# Shaping a minibinder against a sulfur carrier protein

The target was the molybdopterin synthase sulfur carrier subunit from Halieaceae: MIKVLFFGQVRELLGCDEKRIPFDSASADLDGLQAVLCADGGDAWREVLQQENMIRAVNQEVASGNPPLTDGDEVAFFPPVTGG

The starting design was a helical minibinder of 89 residues: GPEEEAARIRLYTDIFLEVMHYFAKRYGIDAEALNASRERIFEEARRLARVIPNPADVQAEAVRRVVPLSPRAQRGLRRARELFRAMLR

A model of the two together, with the target as the first chain:
Amino acid sequence: MIKVLFFGQVRELLGCDEKRIPFDSASADLDGLQAVLCADGGDAWREVLQQENMIRAVNQEVASGNPPLTDGDEVAFFPPVTGG
Amino acid sequence: GPEEEAARIRLYTDIFLEVMHYFAKRYGIDAEALNASRERIFEEARRLARVIPNPADVQAEAVRRVVPLSPRAQRGLRRARELFRAMLR
Repeated sequence: MIKVLFFGQVRELLGCDEKRIPFDSASADLDGLQAVLCADGGDAWREVLQQENMIRAVNQEVASGNPPLTDGDEVAFFPPVTGG
Repeated sequence: GPEEEAARIRLYTDIFLEVMHYFAKRYGIDAEALNASRERIFEEARRLARVIPNPADVQAEAVRRVVPLSPRAQRGLRRARELFRAMLR
């Protein structure tokens, strides 16, 4: 399982502060995990999570690019401040 | 205007405290003290914004002045400043 946390406006707009996602081939990297979240949540989740300047962290480290994930990882999404 | 600036600083303070909460367990930051101090942190950030140009430095310094932090918690404050600075880009 991958633990996913949502902060600030992301949490508020999605009505969700935490989700757990199975670790598998679809969620084996950060972009894949984000795609699973958007597929599960539909248009509302895509609109929020697909913002260009979304800050993503893996195990409390800011991610750049598309790092691989491991089972038991923690992922966090923070909204861009200027994008609101 | 002054009302728009205050609203922006309040938004920054709210987001920065969310980031502090994200790091709180790892760095021993007192989450209840942060919550109790929200308004005081905001008011200090307003004062500091007149003299500190970088918004991440404003927020970090406001927390440092308002909330007692152990050396471990001060490391967490630096991590929170770095993450918040990335969010401003």

The site on the target centered on a hydrophobic stretch of sheet formed by Leu5, Ile55, Ala57, Ala76 and Phe78. Around it lay a loop carrying Gln60, Glu61 and Val62, a helix presenting Arg11, and the C-terminal tail with Val81. The binder met this surface with helices 1 and 4.

All structures and outcomes here were computed by structure prediction, and binding was never measured. Each mutant was built on and compared with the best design up to that point, called the reference.

## 1. Phenylalanine 84 to isoleucine

In helix 4 of the binder, Phe84 rested against the target's Val81. With isoleucine there, the mutant came out behind in the prediction and was set aside. It could not be placed reliably on the target, so the cause is uncertain, though a β-branched residue may suit this helix less well than the ring.

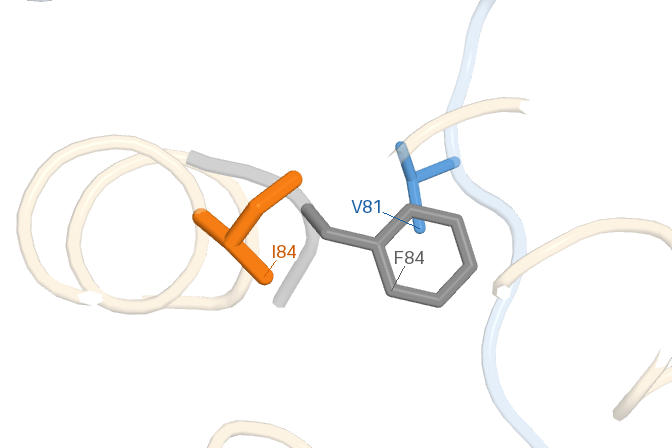
Phenylalanine 84 to isoleucine beside the target's Val81, with the old side chain in gray, the new one in orange and target residues in blue. In every panel, a dashed line is a polar contact in that particular model; the description keeps to bonds found in a majority of the models.

## 2. Isoleucine 15 to alanine

The binder's Ile15 leaned on the target's Val81 from helix 1. Trimming it to alanine improved the modelled interface, and this mutant became the reference. Ala15 only grazed Val81, while the binder's Arg26 gained a hydrogen bond to the backbone of the target's Asn59. Less bulk may have let the helix settle more comfortably.

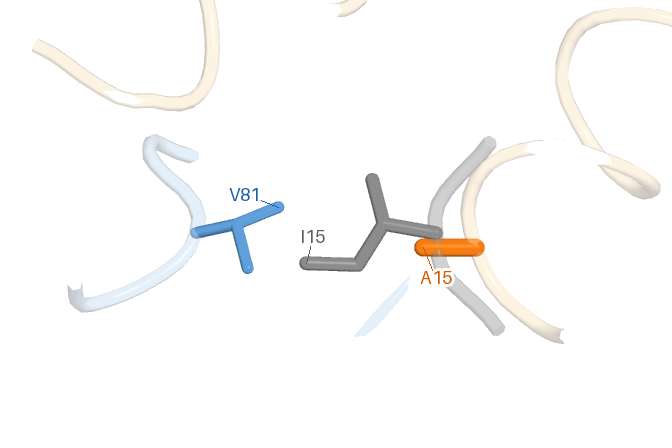
Isoleucine 15 to alanine, next to the target's Val81.

## 3. Tyrosine 22 to phenylalanine

Tyr22, in binder helix 1, nestled among the target's Leu5, Phe7, Gln60, Ala76 and Phe78, its hydroxyl hydrogen bonded to the Gln60 backbone. Removing that hydroxyl was predicted to diminish binding, so tyrosine stayed. The ring kept its neighbors, but the hydroxyl's bond was gone, as was a salt bridge from the binder's Arg26 to the target's Glu61. These polar losses probably explain the result.

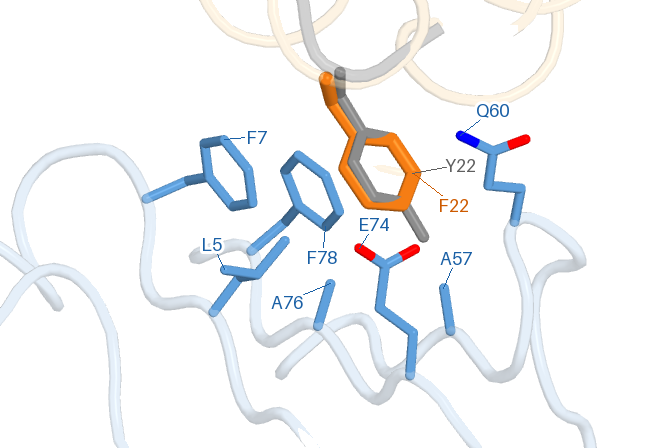
Tyrosine 22 to phenylalanine among the target's Leu5, Phe7, Gln60 and Phe78.

## 4. Tyrosine 22 to isoleucine

This mutation exchanged the same binder ring, seated on the target's sheet, for a branched aliphatic side chain. The modelled interface deteriorated sharply, and the reference stood. No dependable bound arrangement emerged. Isoleucine was presumably too short to cover the surface between the target's Phe7 and Phe78.

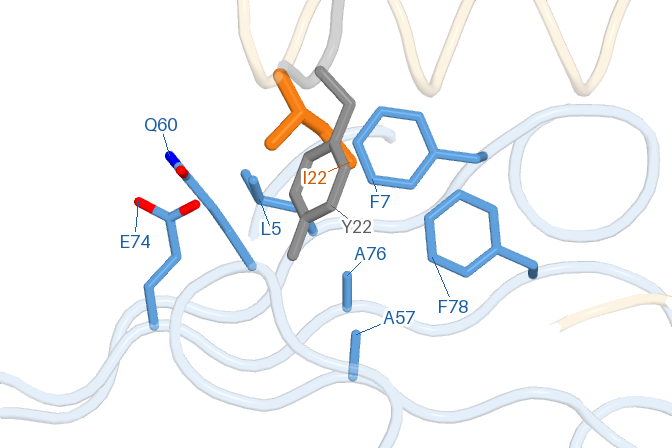
Tyrosine 22 to isoleucine, with the target's Phe7, Gln60, Ala76 and Phe78.

## 5. Alanine 15 to threonine and arginine 26 to histidine

In binder helix 1, Ala15 brushed the target's Val81, while Arg26 lay against Gln60, bonded to the Asn59 backbone and paired with Glu61 in the target's loop. The double mutant came out about level in the prediction and was not adopted.

Thr15 and His26 made only glancing contact with the target. The binder's Leu11 took up packing on the target's Val81 as its Leu88 let go. Gains and losses may have cancelled, but the effects of the two mutations cannot be separated.

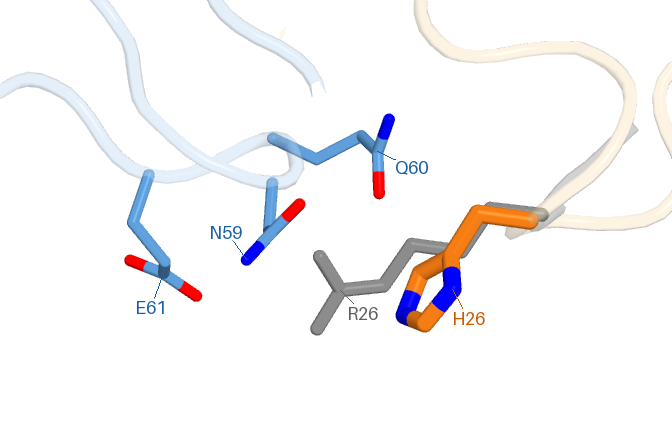
Arginine 26 to histidine beside the target's Asn59, Gln60 and Glu61.

## 6. Tyrosine 22 to tryptophan

A larger ring replaced the binder's Tyr22, which covered the target's sheet and bonded to its Gln60 backbone. This mutant fell behind the reference in the prediction and was dropped.

Trp22 reached the target's Ala57 and hydrogen bonded to its Glu74. However, the hydroxyl's bond disappeared, and the binder's Ala86 lost touch with the target's Ile55. The bulkier ring may have eased helix 4 away from that part of the sheet.

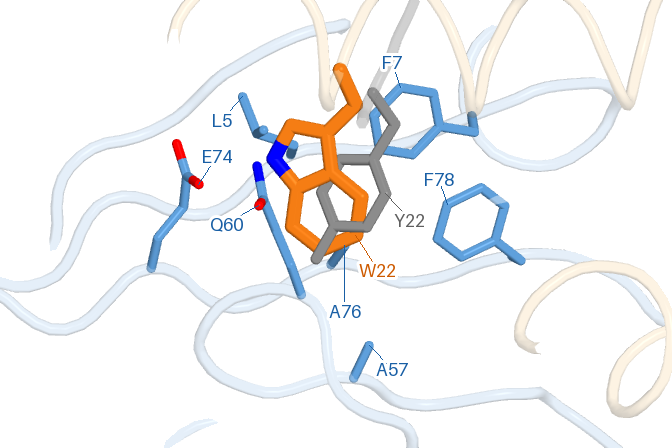
Tyrosine 22 to tryptophan among the target's Phe7, Ala57, Gln60, Glu74 and Phe78.

## 7. Tyrosine 12 to threonine

Earlier in binder helix 1, Tyr12 lay against the target's Val81. The modelled interface deteriorated with threonine, and the mutation was not kept. Thr12 had no consistent partner on the target, suggesting that it was too short to reach the tail. Closer packing of the binder's Phe84 on Val81 evidently did not compensate.

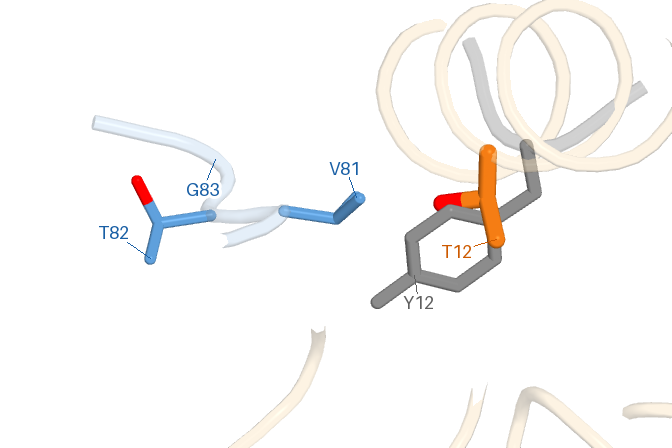
Tyrosine 12 to threonine near the target's Val81, Thr82 and Gly83.

## 8. Phenylalanine 23 to asparagine and phenylalanine 84 to isoleucine

The binder's Phe23, in helix 1, pressed against the target's Gln60, and its Phe84 lightly touched the target's Val81. Replacing both was predicted to diminish binding greatly, leaving the reference unchanged. The resulting complex was too uncertain to interpret. Ile84 had already fared poorly alone in the starting design, so Asn23 cannot be assigned all the blame.

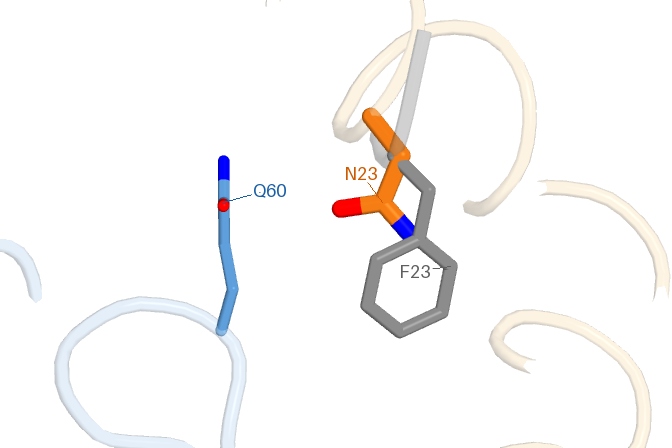
Phenylalanine 23 to asparagine beside the target's Gln60.

## 9. Leucine 83 to tyrosine

From binder helix 4, Leu83 tucked against the target's Val62 and Phe78. The tyrosine mutant came out far behind in the prediction and was discarded. It had no trustworthy position on the target, plausibly because a long, rigid ring with a polar tip could not fit the hydrophobic space that leucine filled.

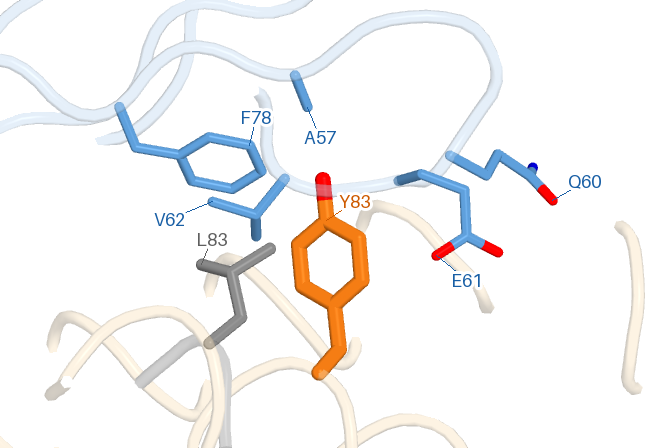
Leucine 83 to tyrosine, with the target's Ala57, Gln60, Val62 and Phe78.

## 10. Phenylalanine 23 to isoleucine and alanine 86 to leucine

The binder's Phe23 contacted the target's Gln60, while Ala86, in binder helix 4, met the target's Ile55. With both mutated, the modelled interface deteriorated severely, and the pair was rejected. No reliable contacts could be read. Losing the ring at position 23 is a possible cause, although this mutant did not isolate it.

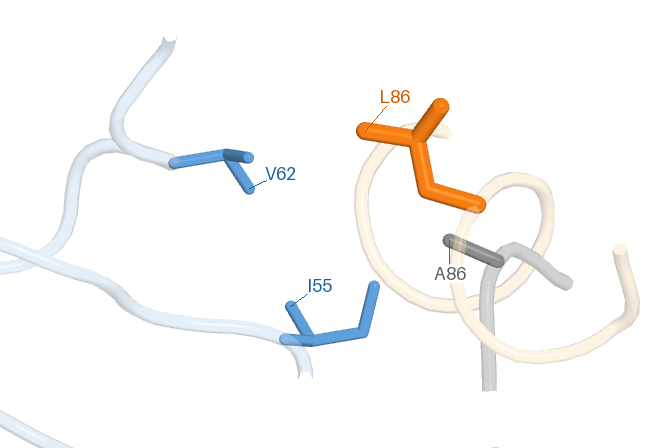
Alanine 86 to leucine near the target's Ile55 and Val62.

## 11. Phenylalanine 23 to glutamine

Here the binder's Phe23, lying against the target's Gln60, was changed alone. Glutamine was predicted to diminish binding substantially, so the reference held.

Gln23 formed a hydrogen bond to Gln60, but its binder neighbors lost theirs: the Tyr22 backbone released the target's Gln60, and Arg26 released the target's Asn59, also giving up its salt bridge to Glu61. An aromatic ring here seems to support the surrounding polar network.

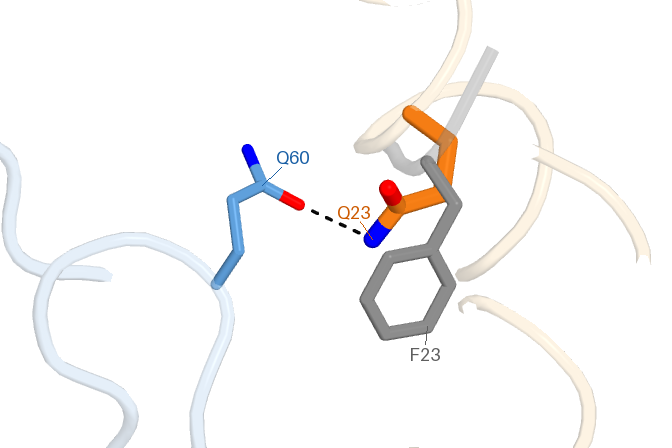
Phenylalanine 23 to glutamine next to the target's Gln60.

## 12. Arginine 89 to glutamine

Arg89, the binder's C-terminal residue, sat just beyond helix 4 and skimmed the target's Asn53 and Pro80. The glutamine mutant came out ahead in the prediction and became the reference. Gln89 made no lasting contact with the target, so the contacts do not explain the gain.

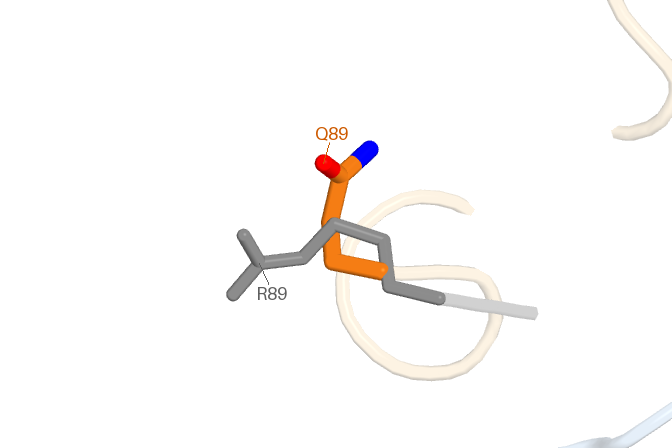
Arginine 89 to glutamine, with no target residue near enough to be drawn.

## 13. Phenylalanine 23 to tyrosine

This mutation added a hydroxyl to the binder ring that rested on the target's Gln60. It was predicted to boost binding and was carried forward with Ala15 and Gln89. Tyr23 still lay against Gln60, consistent with a preference for an aromatic ring. No new hydrogen bond to the target appeared, leaving the hydroxyl's benefit unexplained.

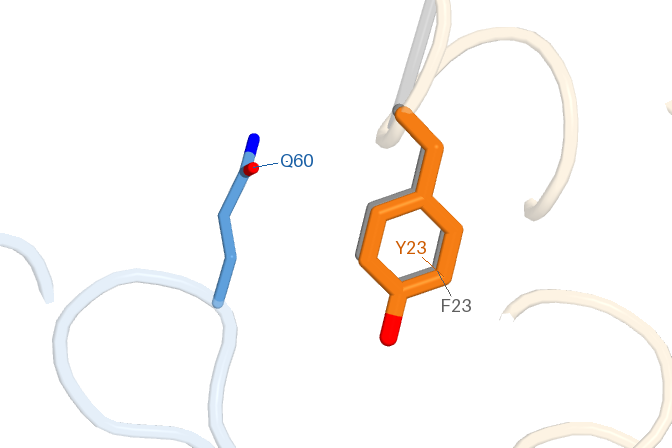
Phenylalanine 23 to tyrosine beside the target's Gln60.

## 14. Glutamate 18 to lysine

In binder helix 1, Glu18 formed a salt bridge with the target's Arg11, hydrogen bonded to its Gly8 backbone and touched its Phe7. Reversing the charge put the mutant far behind in the prediction, and glutamate was retained. Lys18 placed a positive charge near Arg11, and the binder's Val19 slipped off the target's Phe78. Repulsion in place of attraction was the likely cause.

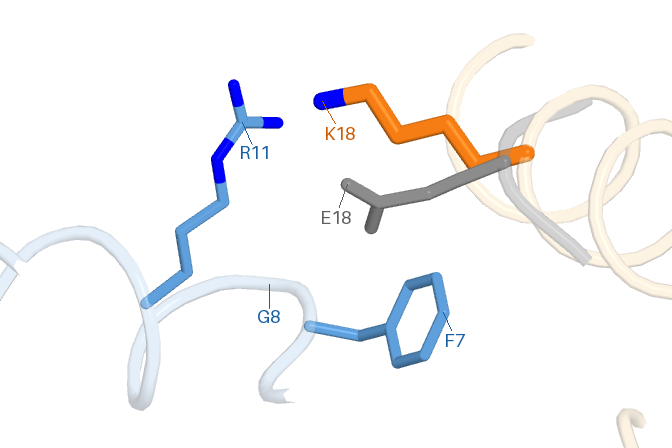
Glutamate 18 to lysine, with the target's Phe7, Gly8 and Arg11.

## 15. Leucine 83 to tyrosine on the updated reference

The binder now carried Tyr23 and Gln89, and its Leu83 still sat against the target's Val62 and Phe78. Tyrosine again made the modelled interface deteriorate sharply and was left out. As in mutant 9, no credible placement was found, which strengthens the inference that this space is too tight for tyrosine.

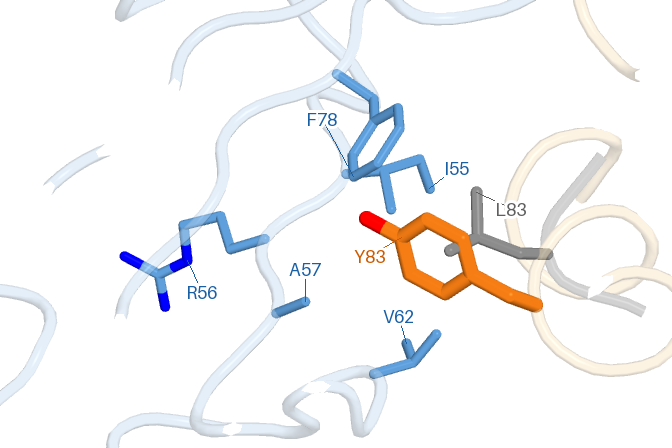
Leucine 83 to tyrosine among the target's Ile55, Ala57, Val62 and Phe78.

## 16. Tyrosine 22 to tryptophan and alanine 86 to leucine

The binder's Tyr22 still covered the target's sheet, though its hydroxyl no longer bonded to the target's Gln60, and the binder's Ala86 touched the target's Ile55. Together, the mutations came out ahead in the prediction, giving a new reference.

Trp22 traded the target's Leu5 for Ala57 and hydrogen bonded to its Glu74. Leu86 spanned the target's Ile55 and Val62, and the binder's Met87 also reached Ile55. Leucine may have preserved the contact that alanine lost in mutant 6, and tyrosine may by now have been less costly to give up. Neither mutation was tested alone on this background, so the credit belongs to the pair.

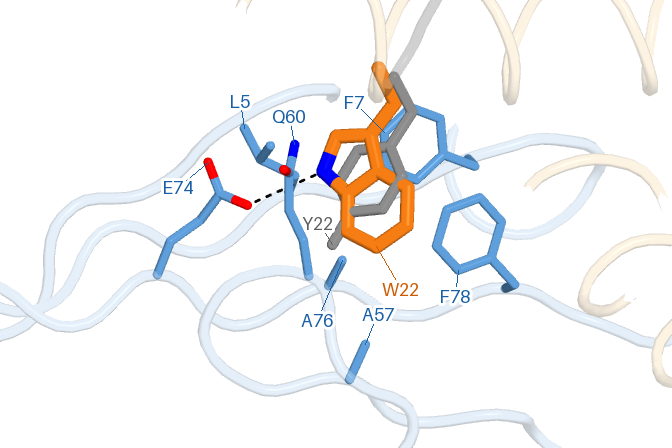
Tyrosine 22 to tryptophan, with the target's Phe7, Ala57, Gln60, Glu74 and Phe78.

## 17. Arginine 79 to valine

Arg79 extended from binder helix 4 to hydrogen bond with the target's Gln60 backbone and form a salt bridge with its Glu61. Valine was predicted to diminish binding severely and was not kept. Val79 had no stable contact with the target, and the binder's Met87 left the target's Ile55. A short nonpolar side chain probably could not replace arginine's reach and charge.

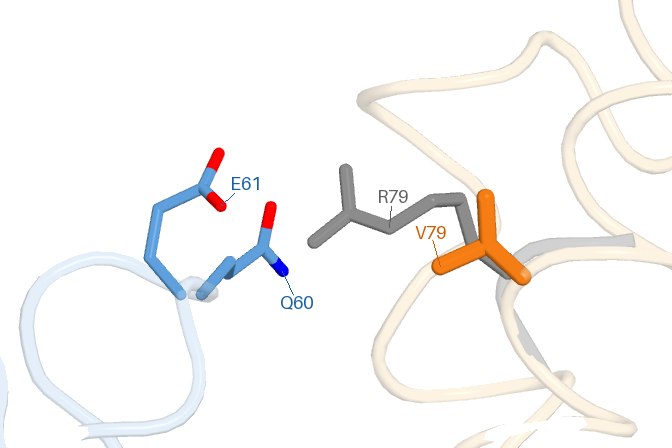
Arginine 79 to valine beside the target's Gln60 and Glu61.

## The final design and what the target wants

Mutant 16 ranked best overall, far ahead of the start in the prediction and with a confidently modelled interface. It differed from the starting binder in carrying Ala15, Trp22, Tyr23, Leu86 and Gln89.

Its sequence was: GPEEEAARIRLYTDAFLEVMHWYAKRYGIDAEALNASRERIFEEARRLARVIPNPADVQAEAVRRVVPLSPRAQRGLRRARELFRLMLQ

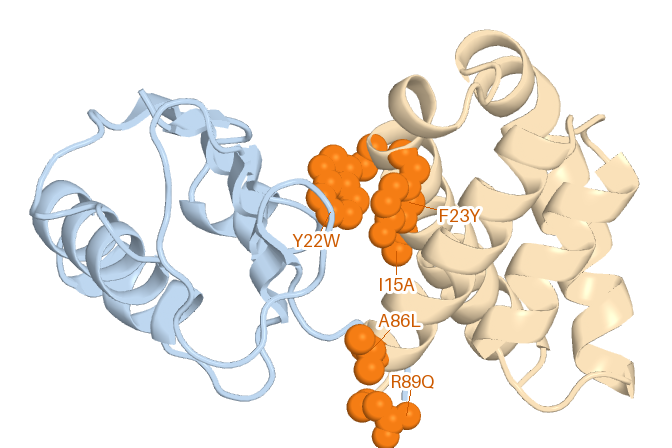
The final complex, with the target in pale blue, the binder in pale orange and side chains that differ from the start as orange spheres.

Over the target's sheet, the predictions favor a large aromatic residue at binder position 22, preferably with a hydrogen bond donor: tyrosine, or tryptophan accompanied by leucine at 86. They also favor leucine at 83 against the target's Phe78, and an aromatic ring at 23 against its Gln60, with tyrosine the best of those tried.

At the edges, they favor complementary charges, with the binder's Glu18 facing the target's Arg11 and the binder's Arg79 facing the target's Glu61. Around Val81 in the target's tail, they prefer rings at binder positions 12 and 84 and a small residue at 15. The binder's Met87, never varied, added a backbone hydrogen bond to that valine.

The choices to avoid, according to these predictions, are isoleucine at binder position 22 or 84, threonine at 12, loss of the ring at 23, tyrosine at 83, a positive charge at 18 and a short nonpolar side chain at 79.